Mutating a nanobody against a DUF6968 domain-containing protein

The target, a DUF6968 domain-containing protein from Gammaproteobacteria, has this sequence: MMPKIEEVRDIIATRELVYISSSGEREKATIEIGKPYQIENEAYVCPYRVGSLSYEHIYGSVGIDSFQALELSLKTMEAELIYWVRKKGGSFEFLGEPGTGLEKNA

The starting nanobody, numbered sequentially rather than by an antibody scheme, is: QVQLQESGGGSVQPGGSLTLSCAASGYTFIRYAMGWFRQAPGKENEGVAAIAPVGGFTTYADSVKGRFTISRDNAKDTVYLRMNSLKPEDTAIYYCASGYAAGLAPYLADYWGQGTQVTVSS

In silico complex, binder last:
Amino acid sequence: MMPKIEEVRDIIATRELVYISSSGEREKATIEIGKPYQIENEAYVCPYRVGSLSYEHIYGSVGIDSFQALELSLKTMEAELIYWVRKKGGSFEFLGEPGTGLEKNA
Amino acid sequence: QVQLQESGGGSVQPGGSLTLSCAASGYTFIRYAMGWFRQAPGKENEGVAAIAPVGGFTTYADSVKGRFTISRDNAKDTVYLRMNSLKPEDTAIYYCASGYAAGLAPYLADYWGQGTQVTVSS
């Protein structure tokens, strides 16, 4: 069964973004990733959160070890931010520049 | 190039069973979550079942819990959907999908198959 994650504990990295709504309002957005932890059957989950005052999504990818769980969650976080924009409109800025700084190397 | 190829679709009577298969190639299968999604005529694409790279970590849409089982064979790079107790409302095109996280939201998928039709009618 996939674990249900209520909060990110033991945060190991964060990034602050500015979310700009479709109406132009600016608010802080935060992405957080937590320490991978062992769950049943020797699998690992790496929790993460993307959110602001107006949006929150907490999830975590499950891997065969802590490295895989971390890798998968880091890769999924960009998809979470893209979905946020698709669902709510608007855009992000990081350090005063458009985008999130998580753009994939493809 | 990543390719996902579904098979096993068809027509069955209500209460019947089918098993769908999806063969994956062109990438390292064990690094990816796999999922099944479906789209019925006039409806939005919905997640049906998903499985983490570690087998046994699964999630299901409420509408299929207890009736459908997702599994994966990492030695054969294949994911399965065993569908039991089929109902007319299960009629749809079923898509195999792959991404980094196991979940029922379409945005979690980076790769999609071409789909296979499942029809449940008397």

Every structure and every effect on binding described here is computed, not measured.

Q: The starting design is the first template, the best design so far. Its V54, in the CDR2 loop, rests against target A43, G63 and I64. How would you characterise the predicted impact of V54M on the bound state?

A: The bound state is predicted to be destabilised, so the template stays. The variant cannot be placed reliably on the target, leaving its contacts unknown. Methionine is hydrophobic like valine, but may be too long and flexible for this patch.

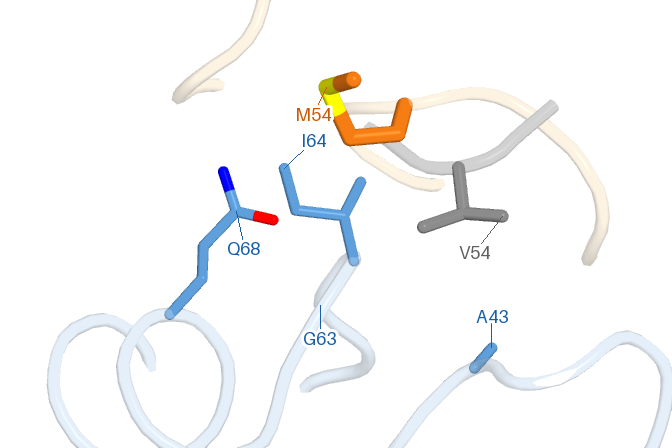
V54M laid onto the template's pose near target A43, G63, I64 and Q68, with the old side chain gray, the new one orange and target residues blue. These views use one predicted model apiece and draw its polar contacts as dashes; the text counts only contacts that most of the models share.

Q: Binder D110, in CDR3, forms a salt bridge with target K104. Would you expect D110S to loosen the binder's hold?

A: No, the predicted hold is about the same, and D110 is kept. Serine makes no lasting contact, while the backbone of binder Y100 gains a hydrogen bond to target S61. That bond may compensate, or a salt bridge to a loop lysine may simply be worth little.

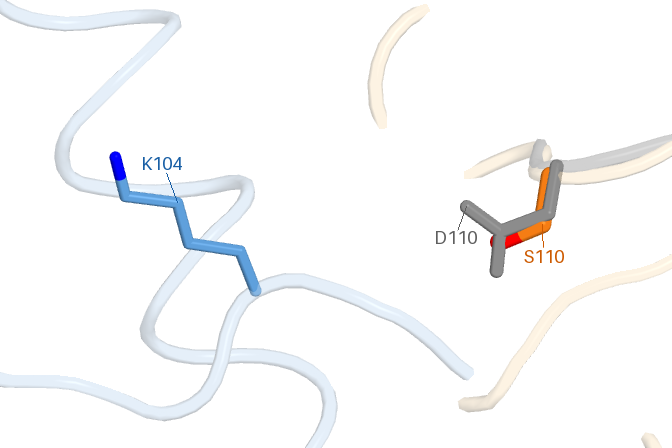
D110S beside target K104.

Q: Binder T58, in CDR2, hydrogen-bonds to target M2, backbone to backbone. How is the T58S variant predicted to bind compared with the template?

A: It is predicted to bind much as the template does, and is not adopted. S58 keeps the bond, and the link from binder Y100 to target S61 appears again. A backbone bond presumably has no need of threonine's extra methyl group.

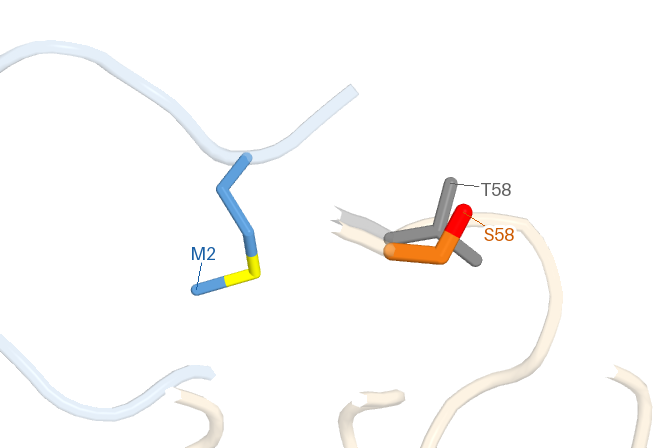
T58S beside target M2.

Q: Binder A102, in CDR3, touches target M2, and its backbone hydrogen-bonds to target Y59. How does A102V stack up against the template on predicted binding?

A: It comes out behind and is dropped, with no dependable bound arrangement. Where the backbone lies this close to the target, a branched side chain probably lacks room.

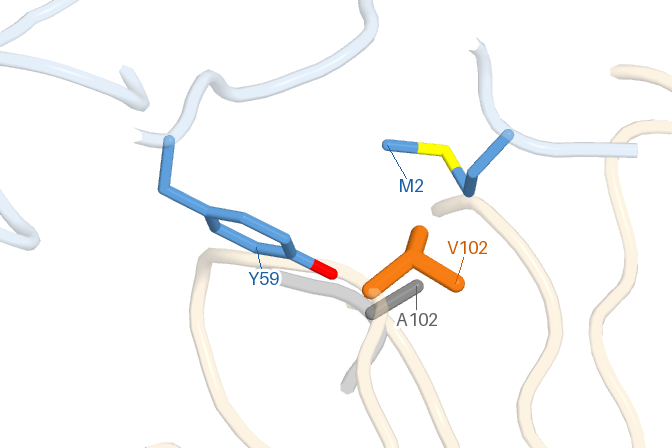
A102V with target M2 and Y59.

Q: In CDR3, Y100 lies against target L72 and K75, while Y107 contacts target A79, E80 and Y83 and hydrogen-bonds to E80. Can the Y100E, Y107I variant out-bind the template in the prediction?

A: No, it falls short, and its placement is uncertain. Both mutations remove an aromatic ring from a helical surface of the target. Glutamate is a poor partner for leucine, and isoleucine has no hydroxyl to offer a glutamate, so either could be responsible. Neither is kept.

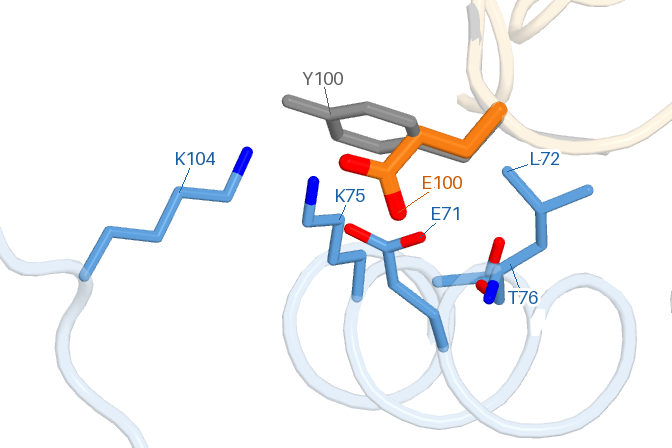
Y100E laid onto the template's pose near target L72, K75 and T76.

Q: Binder T58 still pairs with the backbone of target M2, and Y107 still meets target A79, E80 and Y83. What is the computed impact of T58I with Y107H on the bound state?

A: The modelled bound state is destabilised, no trustworthy pose emerges, and the template stands. Histidine is shorter than tyrosine and may fail to reach target E80, though the isoleucine could also contribute.

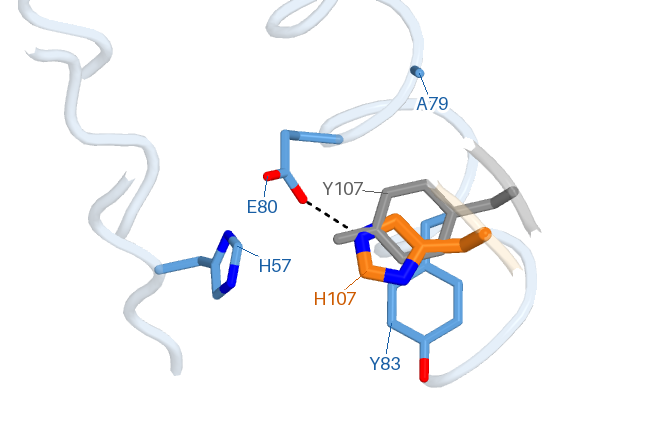
Y107H with target H57, A79, E80 and Y83.

Q: Binder R31, in CDR1, only grazes target Q68 and L72, while Y100 leans on target L72 and K75. Would you expect R31A with Y100R to loosen the hold?

A: Yes, the predicted hold loosens, and the pair is discarded. The new contacts cannot be read with confidence. Putting a positive charge near target K75 looks the likelier problem, but this step cannot separate the mutations.

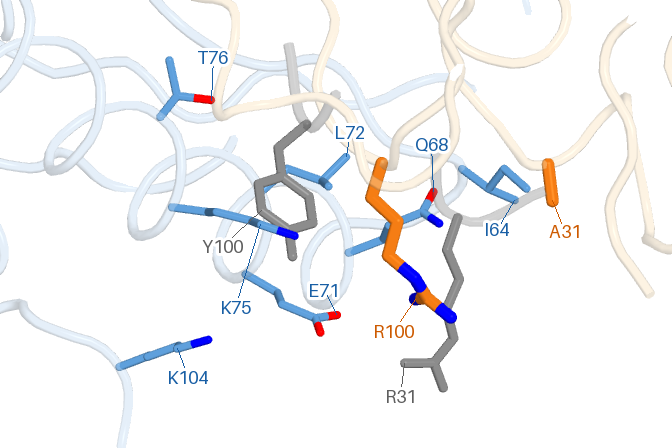
Y100R and R31A near target Q68, L72 and K75.

Q: Binder R31 brushes target Q68 and L72, and A109, in CDR3, has no consistent contact. How is the R31D, A109Y variant predicted to bind compared with the template?

A: It is predicted to bind more tightly and becomes the template. D31 hydrogen-bonds to target Q68, while Y109 stays clear of the target. Binder P53 now reaches target Q68 and the Y100 backbone bonds to target S61, although V54 loses target G63. A short carboxylate plausibly suits the glutamine's amide, but an indirect effect of Y109 cannot be excluded.

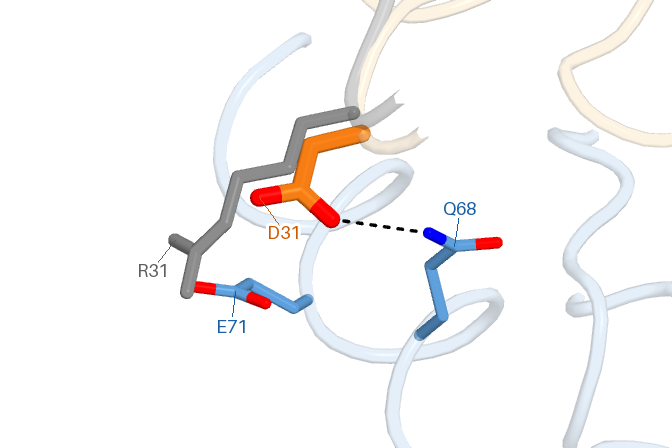
R31D with target Q68 and E71.

Q: In this template, Y100 lies against target L72 and K75, with its backbone bonded to target S61. How does Y100R alone stack up on predicted binding?

A: It lands far behind, without a credible pose, and Y100 stays. Arginine is therefore damaging without R31A. Tyrosine's ring probably covers the leucine and the lysine's hydrocarbon stem, whereas arginine brings like charges together.

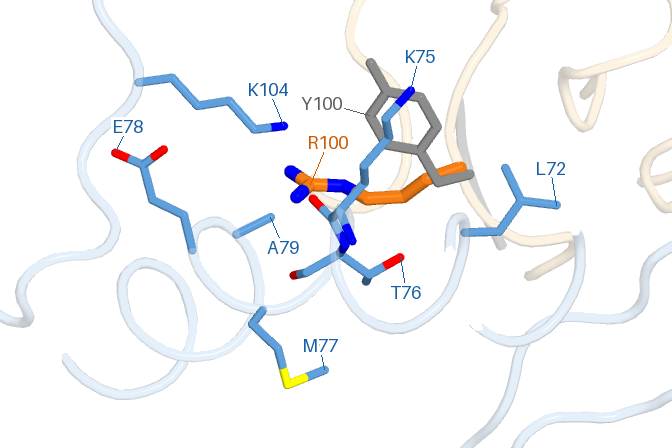
Y100R laid onto the template's pose near target L72, K75 and T76.

Q: Binder F57, in CDR2, nestles against target I39, E40, A43 and V62, and Y100 meets target S61, L72 and K75. Can F57W with Y100L out-bind the template in the prediction?

A: No, it falls far short and is set aside, with its position on the target unresolved. Tryptophan may be too broad for its site, or leucine too small to replace a flat ring. The blame cannot be divided.

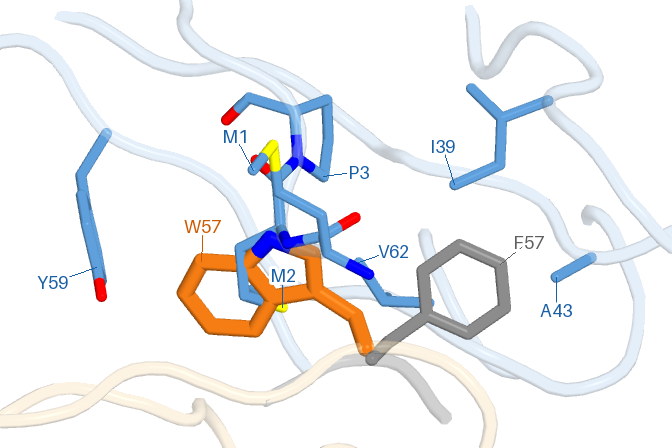
F57W laid onto the template's pose near target I39, A43 and V62.

Q: Binder P53, in CDR2, touches target Q68 and L72, while A102 touches target M2 and bonds to target Y59. How would you characterise the predicted impact of P53R with A102L?

A: The bound state is predicted to be greatly destabilised, and the template is unchanged. No reliable complex is modelled. Both mutations put larger side chains at close contacts, and the leucine echoes A102V, so crowding is a reasonable guess.

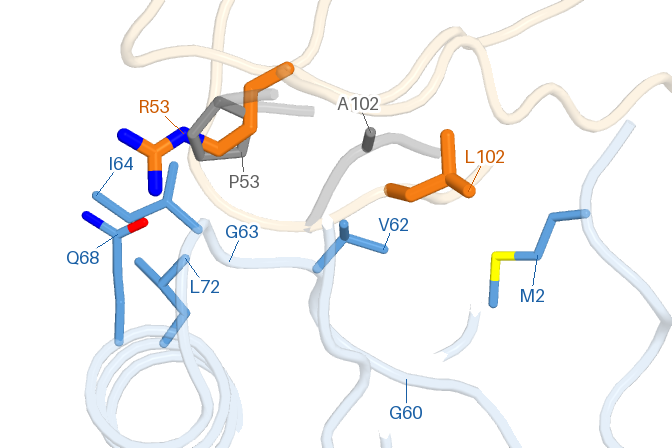
P53R and A102L near target M2, V62, Q68 and L72.

Q: Binder A52, in CDR2, sits against target V62. Would you expect A52G to loosen the hold?

A: Yes, the predicted hold is much looser and the pose doubtful, so A52 remains. Losing just a methyl group may leave a gap beside the valine, and glycine may also make the loop too flexible.

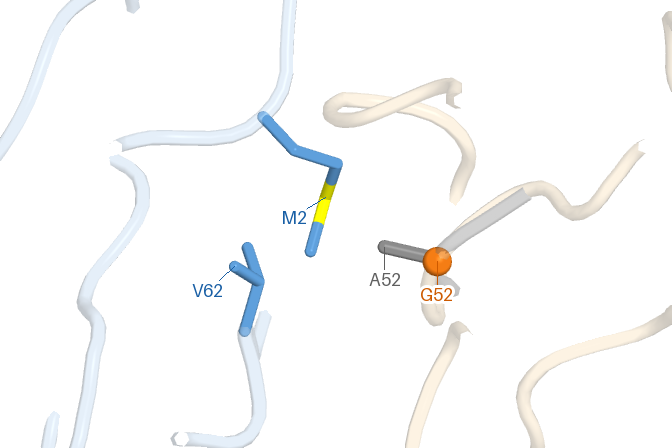
A52G laid onto the template's pose near target M2 and V62.

Q: Binder V54 now contacts target A43 and I64. How is the V54P variant predicted to bind compared with the template?

A: It is predicted to bind more tightly and takes over as the template. P54 keeps those contacts and adds target V62 and G63. Its compact ring seems to fit where methionine's long chain does not, and may stiffen the loop next to binder P53.

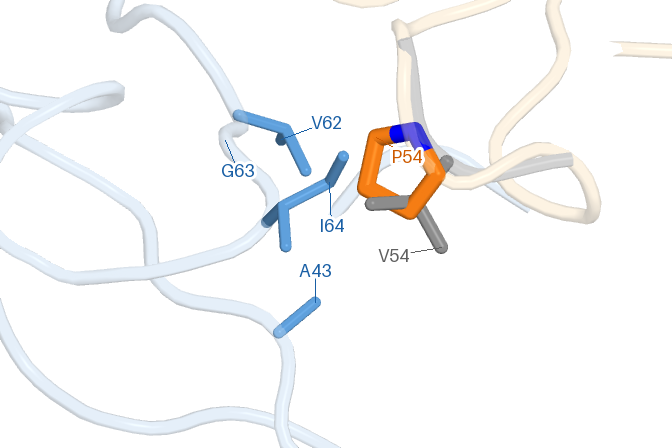
V54P with target A43, V62, G63 and I64.

Q: Binder F57 meets target I39, E40, A43 and V62, and T58 bonds to the backbone of target M2. How does F57L with T58W stack up on predicted binding?

A: It trails the template and is not kept. L57 retains target I39 and E40 but loses A43 and V62. W58 keeps the backbone bond and touches target M1, and binder A101 gains target S61. However, binder P53 leaves target Q68, and hydrogen bonds vanish between binder G56 and target M1 and between binder Y107 and target H57. Leucine may underfill the site, or tryptophan may shift the binder.

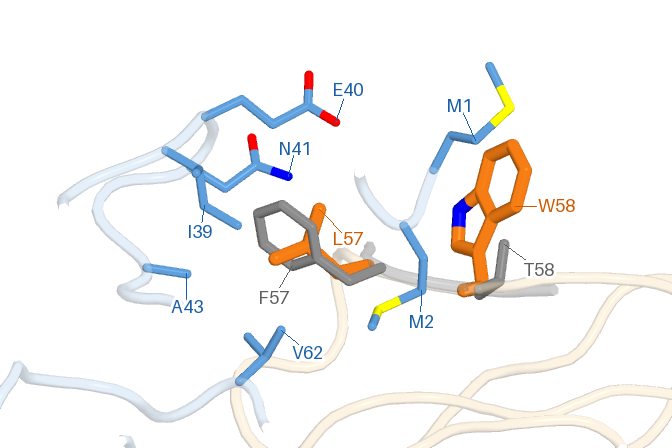
F57L and T58W with target M1, M2, I39, E40, A43 and V62.

Q: Binder F57 has those same neighbours, target I39, E40, A43 and V62, while L108, in CDR3, only skims target T76 and E80. Can F57Y with L108K out-bind the template in the prediction?

A: Yes, it can, and it becomes the template. Y57 lies against target I39, A43 and V62 and hydrogen-bonds to the backbone of E40. K108 forms a salt bridge with target E80, hydrogen-bonds to target H57 and rests on target Y59. Binder Y100 gains target T76 but loses its bond to S61, which binder A101 now touches. Both mutations add well-matched polar groups, so neither can claim the gain alone.

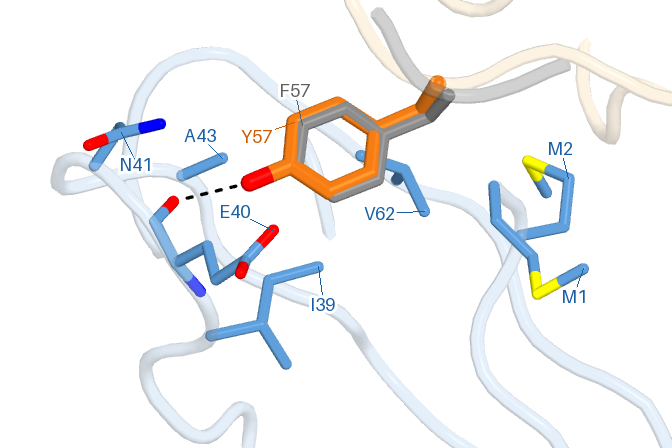
F57Y with target I39, E40, A43 and V62.

Q: Binder A101, in CDR3, is tucked against target Y59 and S61. What is the computed impact of A101F on the bound state?

A: The modelled bound state is strongly destabilised, with no convincing pose, and A101 stays. A phenyl ring probably cannot fit where a methyl group meets the target's strand.

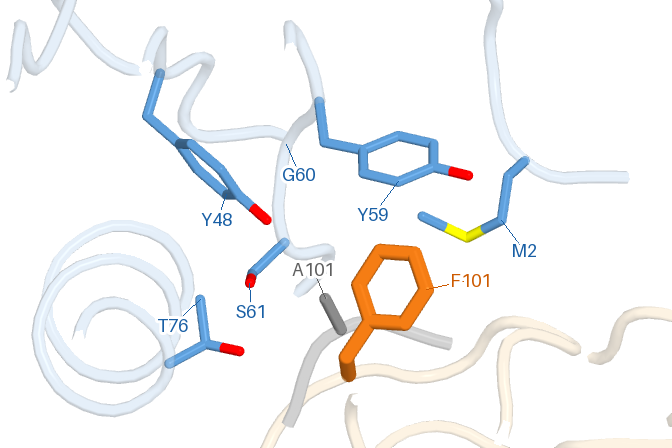
A101F near target Y48, Y59, S61 and T76.

Q: Binder A101 contacts target Y59 and S61, and nearby G103 makes only glancing contact with Y59. Would you expect A101G with G103Y to loosen the hold?

A: Yes, the predicted hold loosens greatly, and both mutations are dropped. The binder's placement is unclear. Glycine may leave a hollow at 101, or tyrosine may crowd or distort the loop at 103.

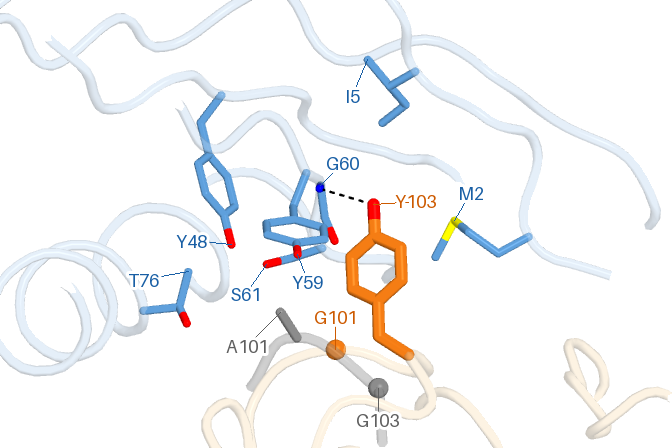
G103Y and A101G near target M2, Y59 and S61.

Q: Binder P53 rests against target Q68 and L72. How is the P53V variant predicted to bind compared with the template?

A: It is predicted to bind far more weakly, with no settled pose, so P53 is retained. Valine is similar in size and also nonpolar, which suggests that proline's ring shape or its restraint of the backbone matters.

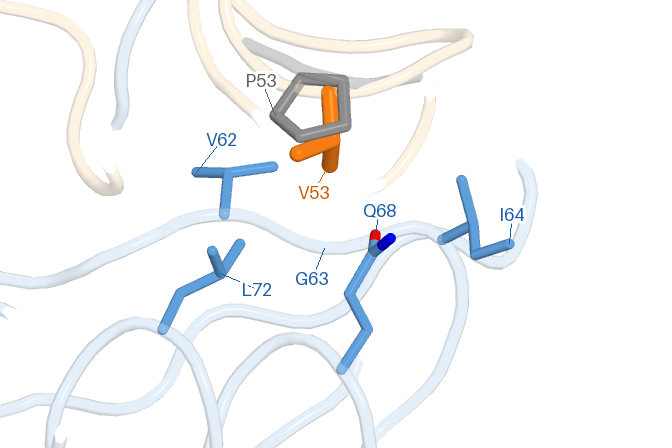
P53V laid onto the template's pose near target I64, Q68 and L72.

Q: Binder A101 still touches target Y59 and S61. How does A101P stack up against the template on predicted binding?

A: It finishes far behind and is rejected, and its contacts cannot be trusted. Proline is compact, but it removes a backbone NH and restricts the chain, perhaps upsetting the neighbouring bond from binder A102 to target Y59.

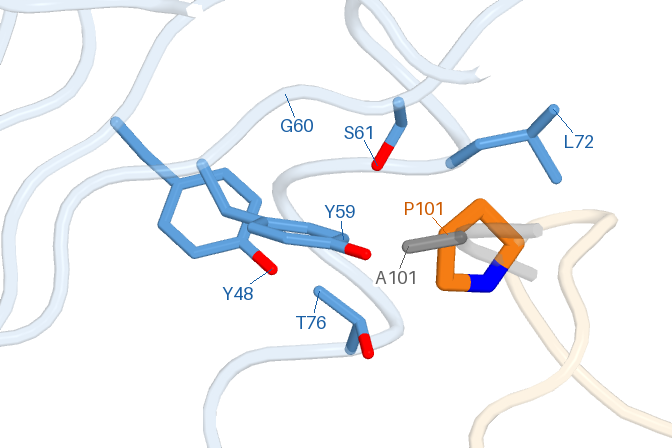
A101P near target Y59, G60, S61 and T76.

The best design overall carries R31D, V54P, F57Y, L108K and A109Y. It is predicted to bind far better than the starting nanobody, though its interface is modelled with only moderate confidence.

Its sequence is: QVQLQESGGGSVQPGGSLTLSCAASGYTFIDYAMGWFRQAPGKENEGVAAIAPPGGYTTYADSVKGRFTISRDNAKDTVYLRMNSLKPEDTAIYYCASGYAAGLAPYKYDYWGQGTQVTVSS

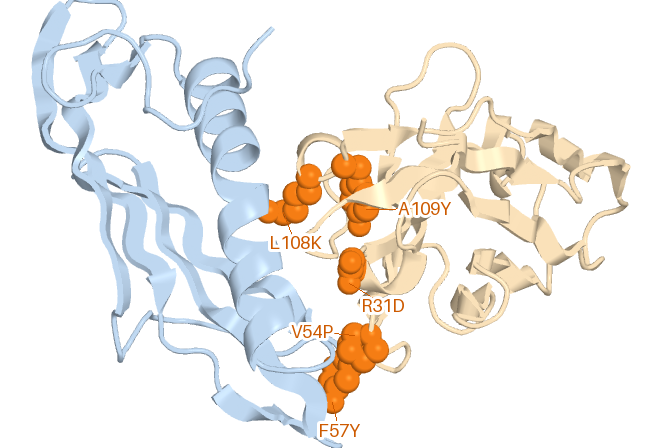
The whole final complex, with the target pale blue, the binder pale orange and side chains that differ from the start as orange spheres.

For this target, the predictions favor a compact, rigid CDR2 against target A43 and V62 to I64, with alanine at binder 52 and prolines at 53 and 54. In CDR3 they favor alanines at 101 and 102, close to target Y59. Tyrosines cover the broader surfaces: binder 57 on target I39, A43 and V62, binder 100 on target L72, K75 and T76, and binder 107 on target A79, E80 and Y83. The evidence for 57 and 107 comes only from paired mutations.

The favored design also offers aspartate at 31 to target Q68 and lysine at 108 to target E80, each introduced alongside another mutation. Binder 58 works through its backbone and tolerates serine, as does 110 despite losing its salt bridge. The predictions argue against glycine at 52, replacing proline at 53, a long side chain at 54, arginine at 100, proline at 101, and added bulk at 101 or 102.